The binder covers a long, largely hydrophobic surface on its target, a YbaB/EbfC family DNA-binding protein from Nocardiopsaceae. The surface runs along the N-terminal helix, past a lysine-bearing loop and onto a methionine-rich group of later helices, with charged side chains scattered along the way.

The target sequence: MPEQVEQALARLRTQMAEFAQANASLESATEEAVSKDRAVSAKVNAKGELVELKFPTQKYRQMAPAELSSAIKDVIERARNQMSAHVAQTLGRFAPEGVNMADAMNGRIDPTQMMGKLDLPFPMGTDVPGRSERPEAG

The starting design, a two-helix minibinder of 71 residues: SDREAAREFILIHIGFNYRIVAYYFENFLADARRIQREQGSERAARAIPEGRELYQLFFRQIARDVAEALQ

This is the structural model for those sequences.
């Protein structure tokens, strides 16, 4: 019956739409980490980019340069780790069976094993598919 | 360096998005090809390029995101 094929097409559309919505929710997402003494705070976006670095108190004035530098590095790393968890929580339900999004974001899954197993048409790091189909530059 | 770490974070995220979308298309393709073989459905044969077009539109957006991340 042609209904089986129409159902498969509809499922593909729904899967892609739901995945696109989840990714869209990440475009405005941020994560913030604050040091214990509240000397430093850092905020990152879903791309891992630092979008805000603040000194909520005046405690930075009492810190040696090496101490302050270390505190800044630590809060940025924590903010990035929090964002990795956020992305994994948001996208985890879309992952293929046997793929853990948190492990992928933390580098525990080799992405190239996924590509070899699925016979993907556009491997990461290659040109856009079909040269005549490449988007025009603005 | 922080620039290299941030770029790698972005590329891993984009790469994971690519694999999920490709996985959905491969599942669809397997279903459509099975229906075509088992039922001789002309509609299933015509549905394959329709599903590929959906996949290709989404992949073009991913390719633009990759190009921007590598600037």
């Amino acid at each position: 019956m042609p209904e089986q094929v129409e159902q498969a097409l509809a499922r593909l559309r729904t899967q892609m739409a739901e995945f696109a919505q989840a990714n869209a929710s990440l475009e405005s997402a941020t994560e913030e980490a604050v040091s214990k003494d509240r000397a430093v705070s850092a905020k990152v976006n879903a791309k891992g980019e630092l979008v805000e670095l603040k000194f909520p108190t005046q405690k930075y004035r009492q810190m040696a340069p090496a101490e302050l530098s270390s505190a800044i590095k630590d809060v940025i790393e924590r903010a990035r780790n929090q964002m990795s968890a956020h992305v994994a929580q948001t996208l985890g339900r879309f992952a293929p069976e046997g793929v853990n999004m948190a492990d992928a974001m933390n580098g525990r899954i080799d992405p190239t094993q996924m590509m070899g197993k699925l016979d993907l048409p556009f491997p990461m790091g290659t040109d856009v598919p079909g040269r005549s189909e490449r988007p025009e530059a603005g | 360096s922080d620039r290299e770490a941030a770029r790698e974070f972005i590329l891993i995220h984009i790469g994971f998005n690519y694999r999920i979308v490709a996985y959905y298309f491969e599942n669809f393709l397997a279903d459509a090809r099975r229906i075509q073989r088992e039922q001789g459905s002309e509609r299933a044969a015509r549905a394959i390029p329709e599903g590929r077009e959906l996949y290709q539109l989404f992949f073009r957006q991913i390719a633009r995101d990759v190009a921007e991340a590598l600037q």

All structures and binding effects here come from computation, not measurement. Each candidate makes one or two changes to the running best binder, initially the starting design, and is compared with it.

## Position 50

Leucine in place of Glu50, in the binder's second helix, lowers predicted affinity. Both side chains rest against target Leu9, so losing the charge brings no new partner at this position. Elsewhere some contacts form and others go, including that between binder Phe58 and target Phe19. Glutamate stays.

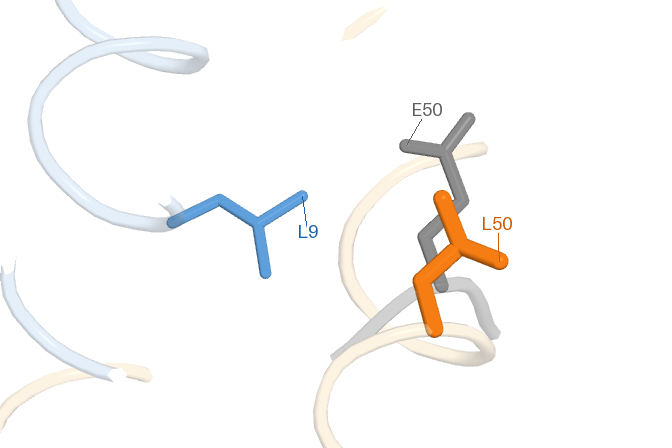
Leucine (new, orange) in place of Glu50 (old, gray), with Leu9 of the target (blue). These views use one predicted model apiece and draw its polar contacts as dashes; the text counts only contacts that most of the models share.

## Position 16

With tyrosine in place of Phe16, in the first helix, predicted affinity is about the same. The pose shifts, and the ring keeps target Met101 and Ala104 while trading Ala95 and Val99 for Met105. The added hydroxyl seems tolerated, but the change is not kept.

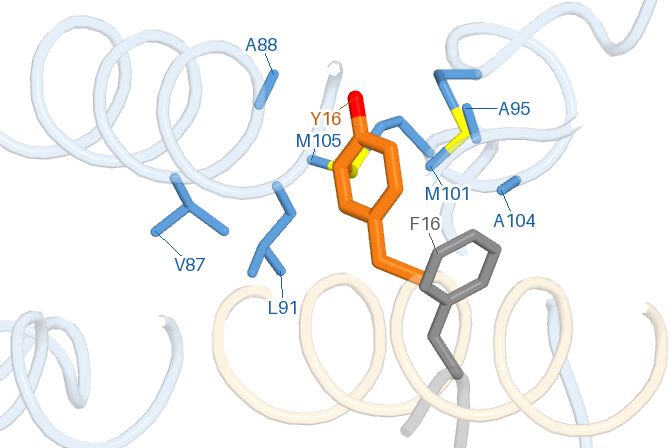
Tyrosine in place of Phe16, with target Ala95, Met101, Ala104 and Met105.

## Position 26

Asparagine in place of Glu26 makes little difference to the calculation. This first-helix glutamate only grazes target Leu118, and asparagine has no lasting partner, so the charge probably matters little. The starting design remains the running best.

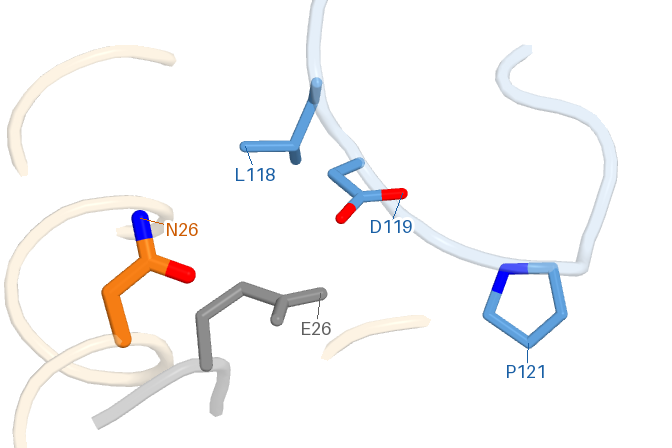
Asparagine in place of Glu26, with target Leu118, Asp119 and Pro121.

## Position 9

Tyrosine in place of Phe9 leaves predicted affinity roughly level. In a shifted pose, this first-helix ring gains a hydrogen bond to the backbone of target Ala46 but loses Gly48, Met83 and Ser84. The new bond may simply offset the lost packing, and phenylalanine stays.

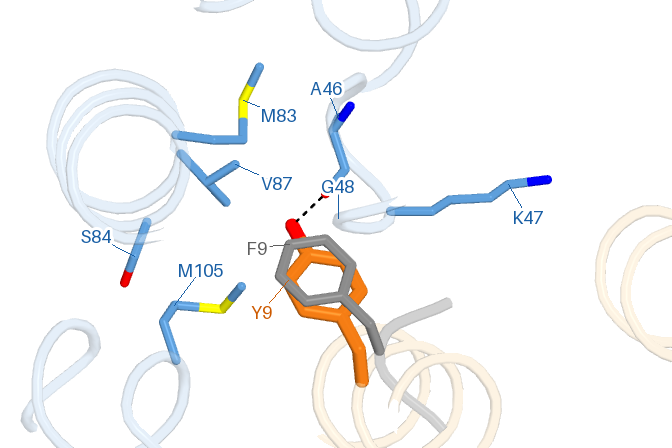
Tyrosine in place of Phe9, with target Ala46, Lys47, Gly48, Met83 and Ser84.

## Positions 12 and 31

Arginine in place of Ile12, together with glutamate in place of Asp31, raises predicted affinity. Arginine keeps isoleucine's contact with target Met105, hydrogen-bonds to its backbone and reaches Gly107. Farther along the first helix, the longer glutamate preserves the salt bridge to target Arg11 and adds contact with Ala8.

Extra reach may help at either site, but the pose also shifts and neither change can be credited alone. Both enter the running best.

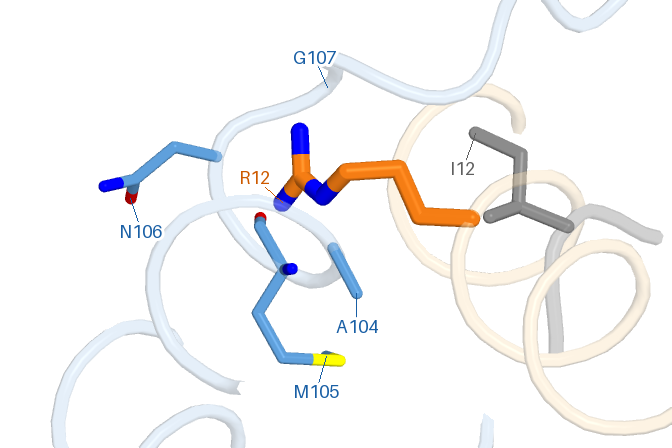
Arginine in place of Ile12, with target Ala104, Met105, Asn106 and Gly107.

## Position 47

Leucine in place of Ala47, in the second helix, is disfavored by the calculation. Alanine only brushes target Val5 and Leu9, whereas leucine presses against Ala8 and Leu9. Binder Arg43 and Ala44 lose packing against target Glu6 and Val5, suggesting that the bulk displaces its neighbors. Alanine stays.

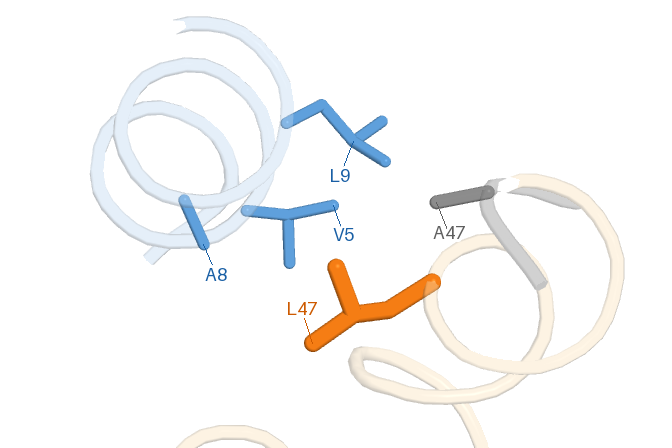
Leucine in place of Ala47, with target Val5, Ala8 and Leu9.

## Position 24

Arginine in place of Tyr24 gives far lower predicted affinity and is dropped. The first-helix tyrosine lies against target Gln15 and Phe94 and hydrogen-bonds to the Phe94 backbone. A flexible, charged chain is probably a poor substitute for that ring, though the variant cannot be placed reliably enough to check.

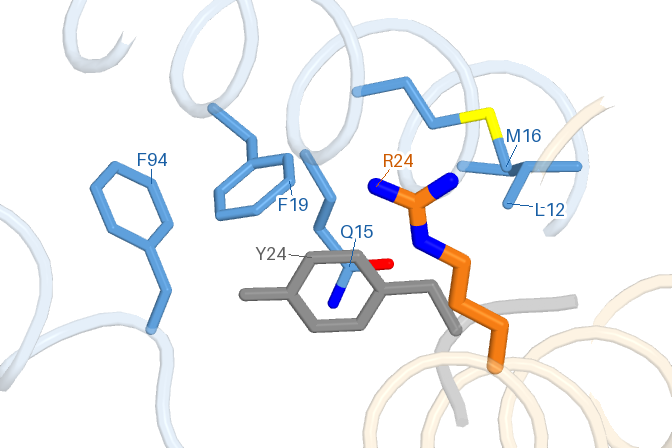
Arginine in place of Tyr24, laid onto the earlier pose, with target Gln15, Phe19 and Phe94.

## Positions 12 and 54

Valine in place of Arg12, combined with glutamate in place of Leu54, is strongly disfavored by the calculation. No dependable complex emerges. Valine cannot make arginine's side-chain hydrogen bond to target Met105, and glutamate puts a charge where the second-helix leucine meets target Leu12 and Arg13. Either could be responsible, and neither is kept.

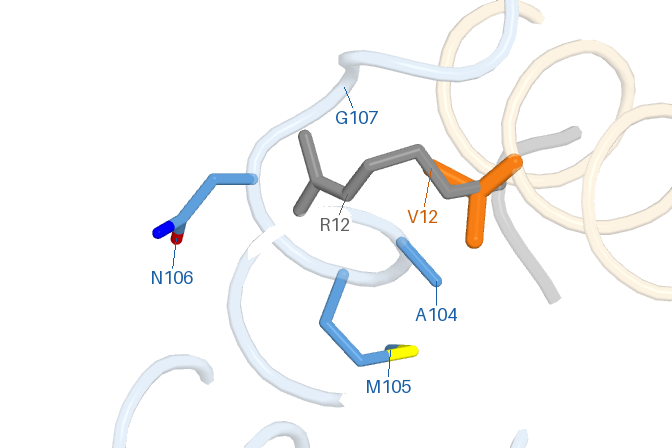
Valine in place of Arg12, laid onto the earlier pose, with target Met105 and Gly107.

## Position 56

With glutamate in place of Gln56, predicted affinity hardly moves. The second-helix glutamine touches target Met124, while glutamate finds no steady partner. That contact appears dispensable, as does a salt bridge from binder Glu50 to target Arg13 that also disappears. The running best stands.

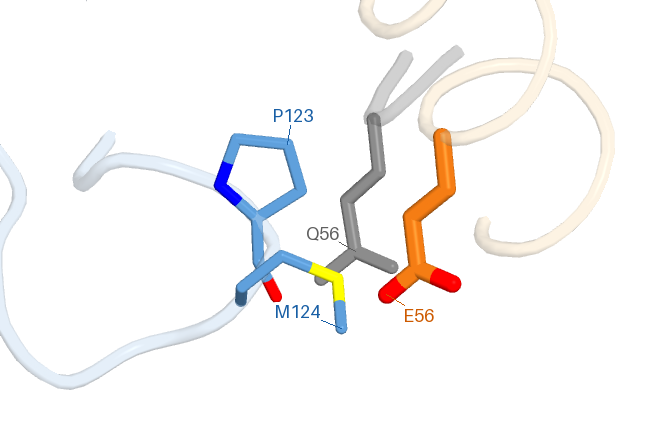
Glutamate in place of Gln56, with target Pro123 and Met124.

## Position 47 again

Valine in place of Ala47 is about neutral in the calculation and is not adopted. It settles against target Val5 and Leu9 without costing its neighbors any contacts. There seems to be room for valine, though not comfortably for leucine.

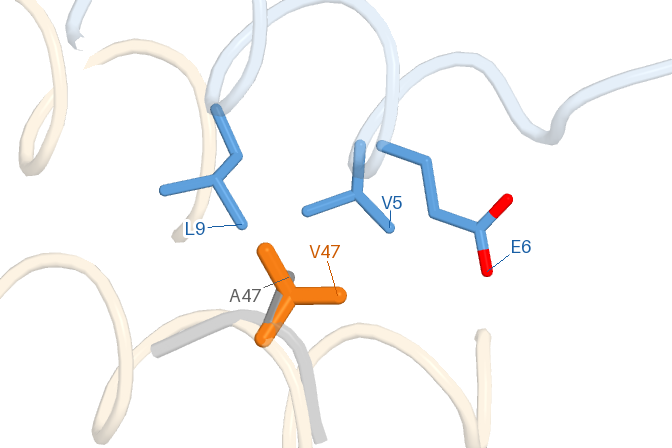
Valine in place of Ala47, with target Val5, Glu6 and Leu9.

## Position 23

Phenylalanine in place of Tyr23 sharply lowers predicted affinity. The first-helix tyrosine rests on target Pro96, and the variant has no trustworthy pose. Only a hydroxyl is removed, and the proline contact does not explain so large an effect. Tyrosine stays.

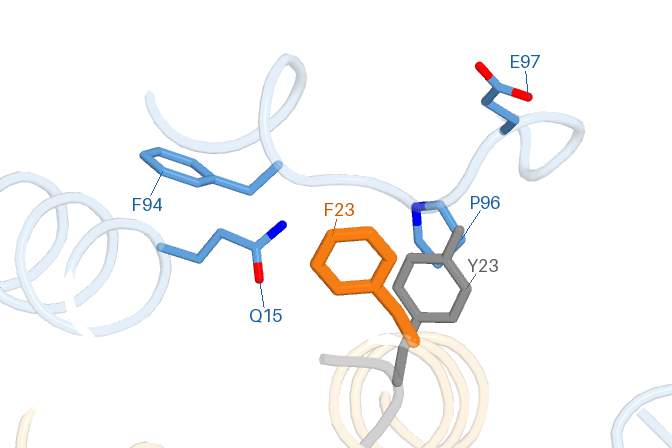
Phenylalanine in place of Tyr23, laid onto the earlier pose, with target Phe94, Pro96 and Glu97.

## Position 10

Serine in place of Ile10 gives far higher predicted affinity and joins the running best. The first-helix isoleucine leans on target Lys47, which serine scarcely reaches. A small polar residue may suit the lysine's surroundings better than a branched hydrocarbon, although the contacts do not account for the size of the gain.

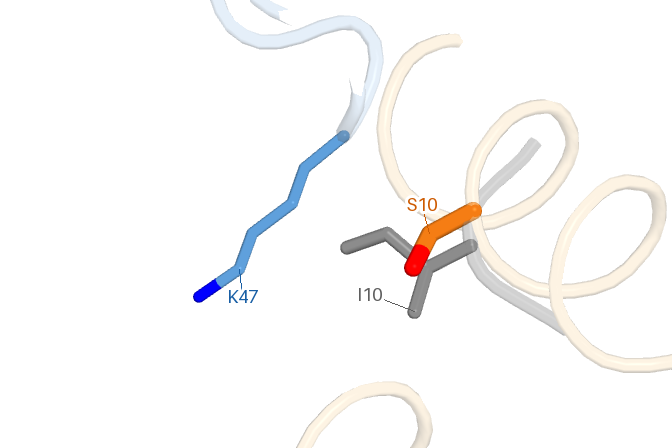
Serine in place of Ile10, with target Lys47.

## Position 16 again

Alanine in place of Phe16 is favored by the calculation and carried forward. The ring sits among target Leu91, Ala95, Met101 and Ala104, a patch that alanine only skims. Meanwhile binder Ile20 gains contact with target Leu91, and binder Phe58 with target Phe19. Since tyrosine is neutral here, removing the ring altogether may be what lets other side chains settle in.

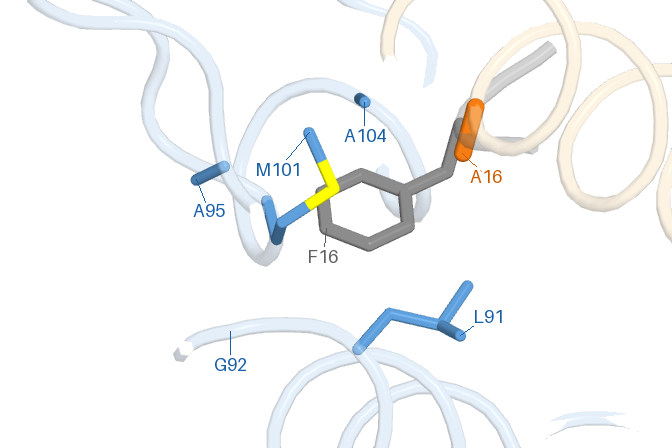
Alanine in place of Phe16, with target Leu91, Ala95, Met101 and Ala104.

## Position 55

Alanine in place of Tyr55 leaves predicted affinity essentially unchanged. In the running best, this second-helix tyrosine has no persistent target contact, and alanine only grazes target Met16. The ring seems to contribute little, but the change is not kept.

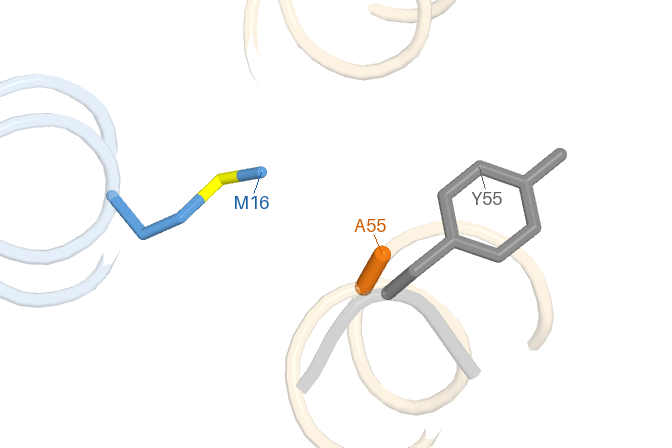
Alanine in place of Tyr55, with target Met16.

## Position 60

With phenylalanine in place of Arg60, predicted affinity is much lower. The second-helix arginine has no steady target partner and the variant's pose is uncertain, so contacts offer no explanation. An effect on the binder's own fold or charge is possible. Arginine stays.

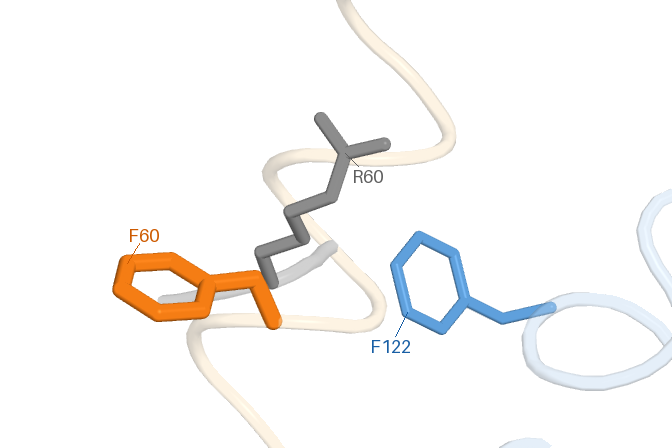
Phenylalanine in place of Arg60, laid onto the earlier pose, with target Phe122.

## Position 25

Leucine in place of Phe25, in the first helix, is disfavored by the calculation. Leucine makes fuller contact with target Leu12 than the ring does, yet binder His13 loses its hydrogen bond to target Asn23, and binder Glu50 and Leu54 lose target Arg13. Phenylalanine may help keep the helices aligned, and it is retained.

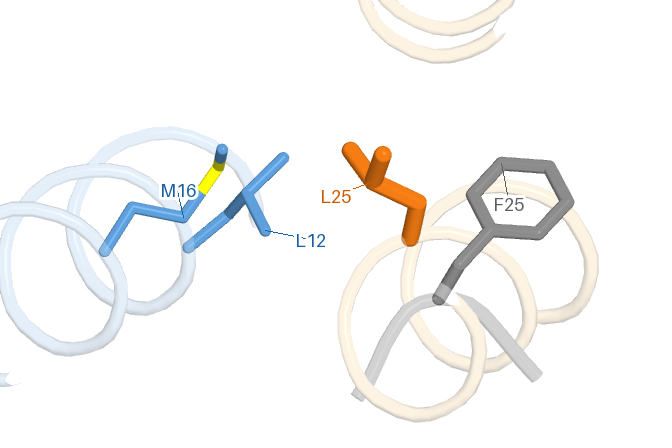
Leucine in place of Phe25, with target Leu12 and Met16.

## Positions 5 and 68

Aspartate in place of Ala5, along with tryptophan in place of Glu68, has little net effect on predicted affinity. Either residue at position 5 just brushes target Arg80. Near the binder's C-terminus, tryptophan exchanges a salt bridge with target Lys47 for packing against Lys47 and Glu49, perhaps an even trade. Neither change is kept.

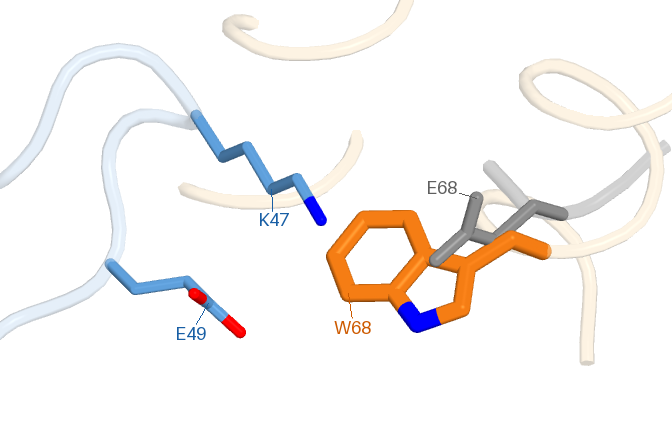
Tryptophan in place of Glu68, with target Lys47 and Glu49.

## Positions 9 and 50

Isoleucine in place of Phe9, paired with aspartate in place of Glu50, makes predicted affinity far lower. The candidate cannot be placed with confidence. Isoleucine may underfill the ring's broad site around target Lys47, Met83 and Met105, while the shorter aspartate may not reach target Leu9 and Arg13. The effects cannot be separated, and both changes are dropped.

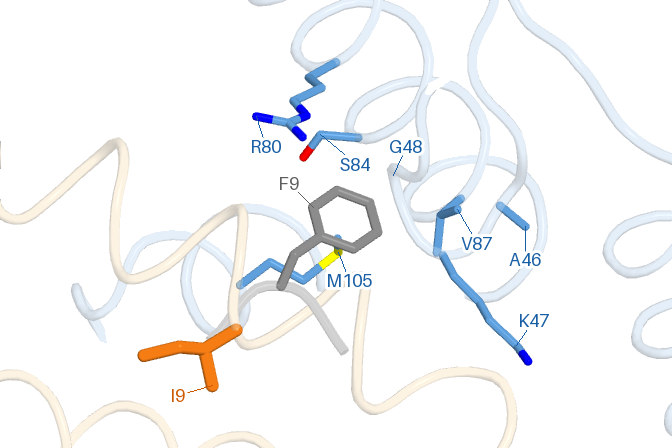
Isoleucine in place of Phe9, with target Ala46, Lys47, Arg80, Ser84 and Met105.

## Position 43

Glutamate in place of Arg43 lowers predicted affinity and is set aside. This second-helix position moves from target Val5 to Pro2, and binder His13 loses its hydrogen bond to target Asn23. Repulsion from nearby target Glu3 and Glu6 is a plausible cause.

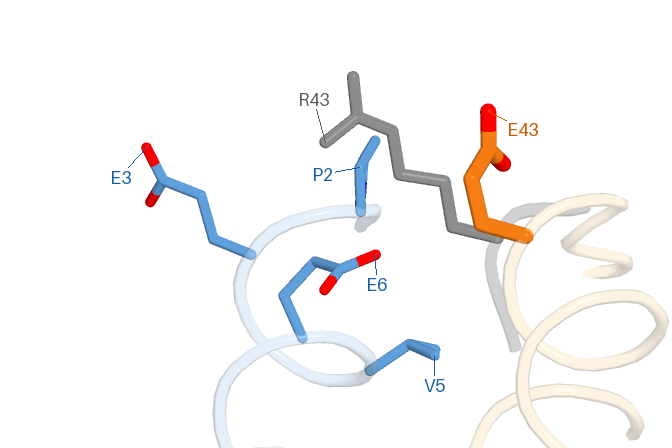
Glutamate in place of Arg43, with target Pro2, Glu3, Val5 and Glu6.

## What this target wants

The best design overall carries Ser10, Arg12, Ala16 and Glu31. Its predicted affinity is far higher than the starting design's, and its interface is modelled with confidence.

Its sequence: SDREAAREFSLRHIGANYRIVAYYFENFLAEARRIQREQGSERAARAIPEGRELYQLFFRQIARDVAEALQ

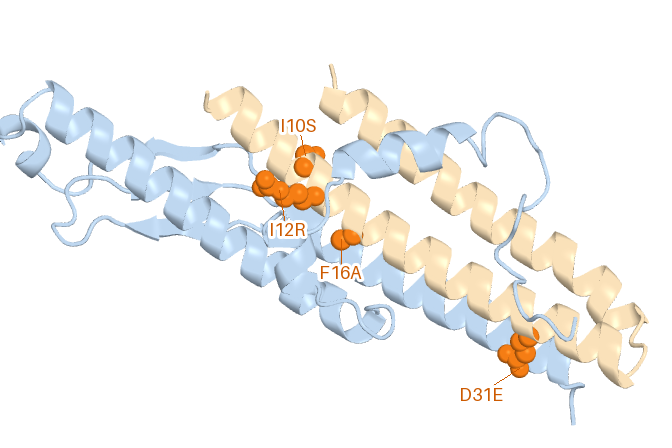
The final complex, with the target pale blue, the binder pale orange and side chains that differ from the start as orange spheres.

The predictions favor a long hydrophobic binder face. Binder Phe9 lies between the target's Lys47 loop and Met83, binder Ile20, Val21 and Phe58 gather around target Phe19, and binder Phe28 and Leu54 cover target Leu12. Position 9 accepts phenylalanine or tyrosine, while tyrosine is preferred to the alternatives tried at positions 23 and 24, against target Pro96 and Phe94.

Polar groups complete the modelled interface, with binder His13 and Asn17 hydrogen-bonding to target Asn23 and binder Asp2 pairing with target Arg80. The calculation favors the long, charged Arg12 and Glu31, tested together, and small side chains at binder positions 10 and 16.

The predictions argue against leucine at binder positions 25, 47 and 50, a negative charge at 43 and phenylalanine at 60. They also caution against adding contact for its own sake: on this surface, a side chain that touches less can leave the whole binder with higher predicted affinity.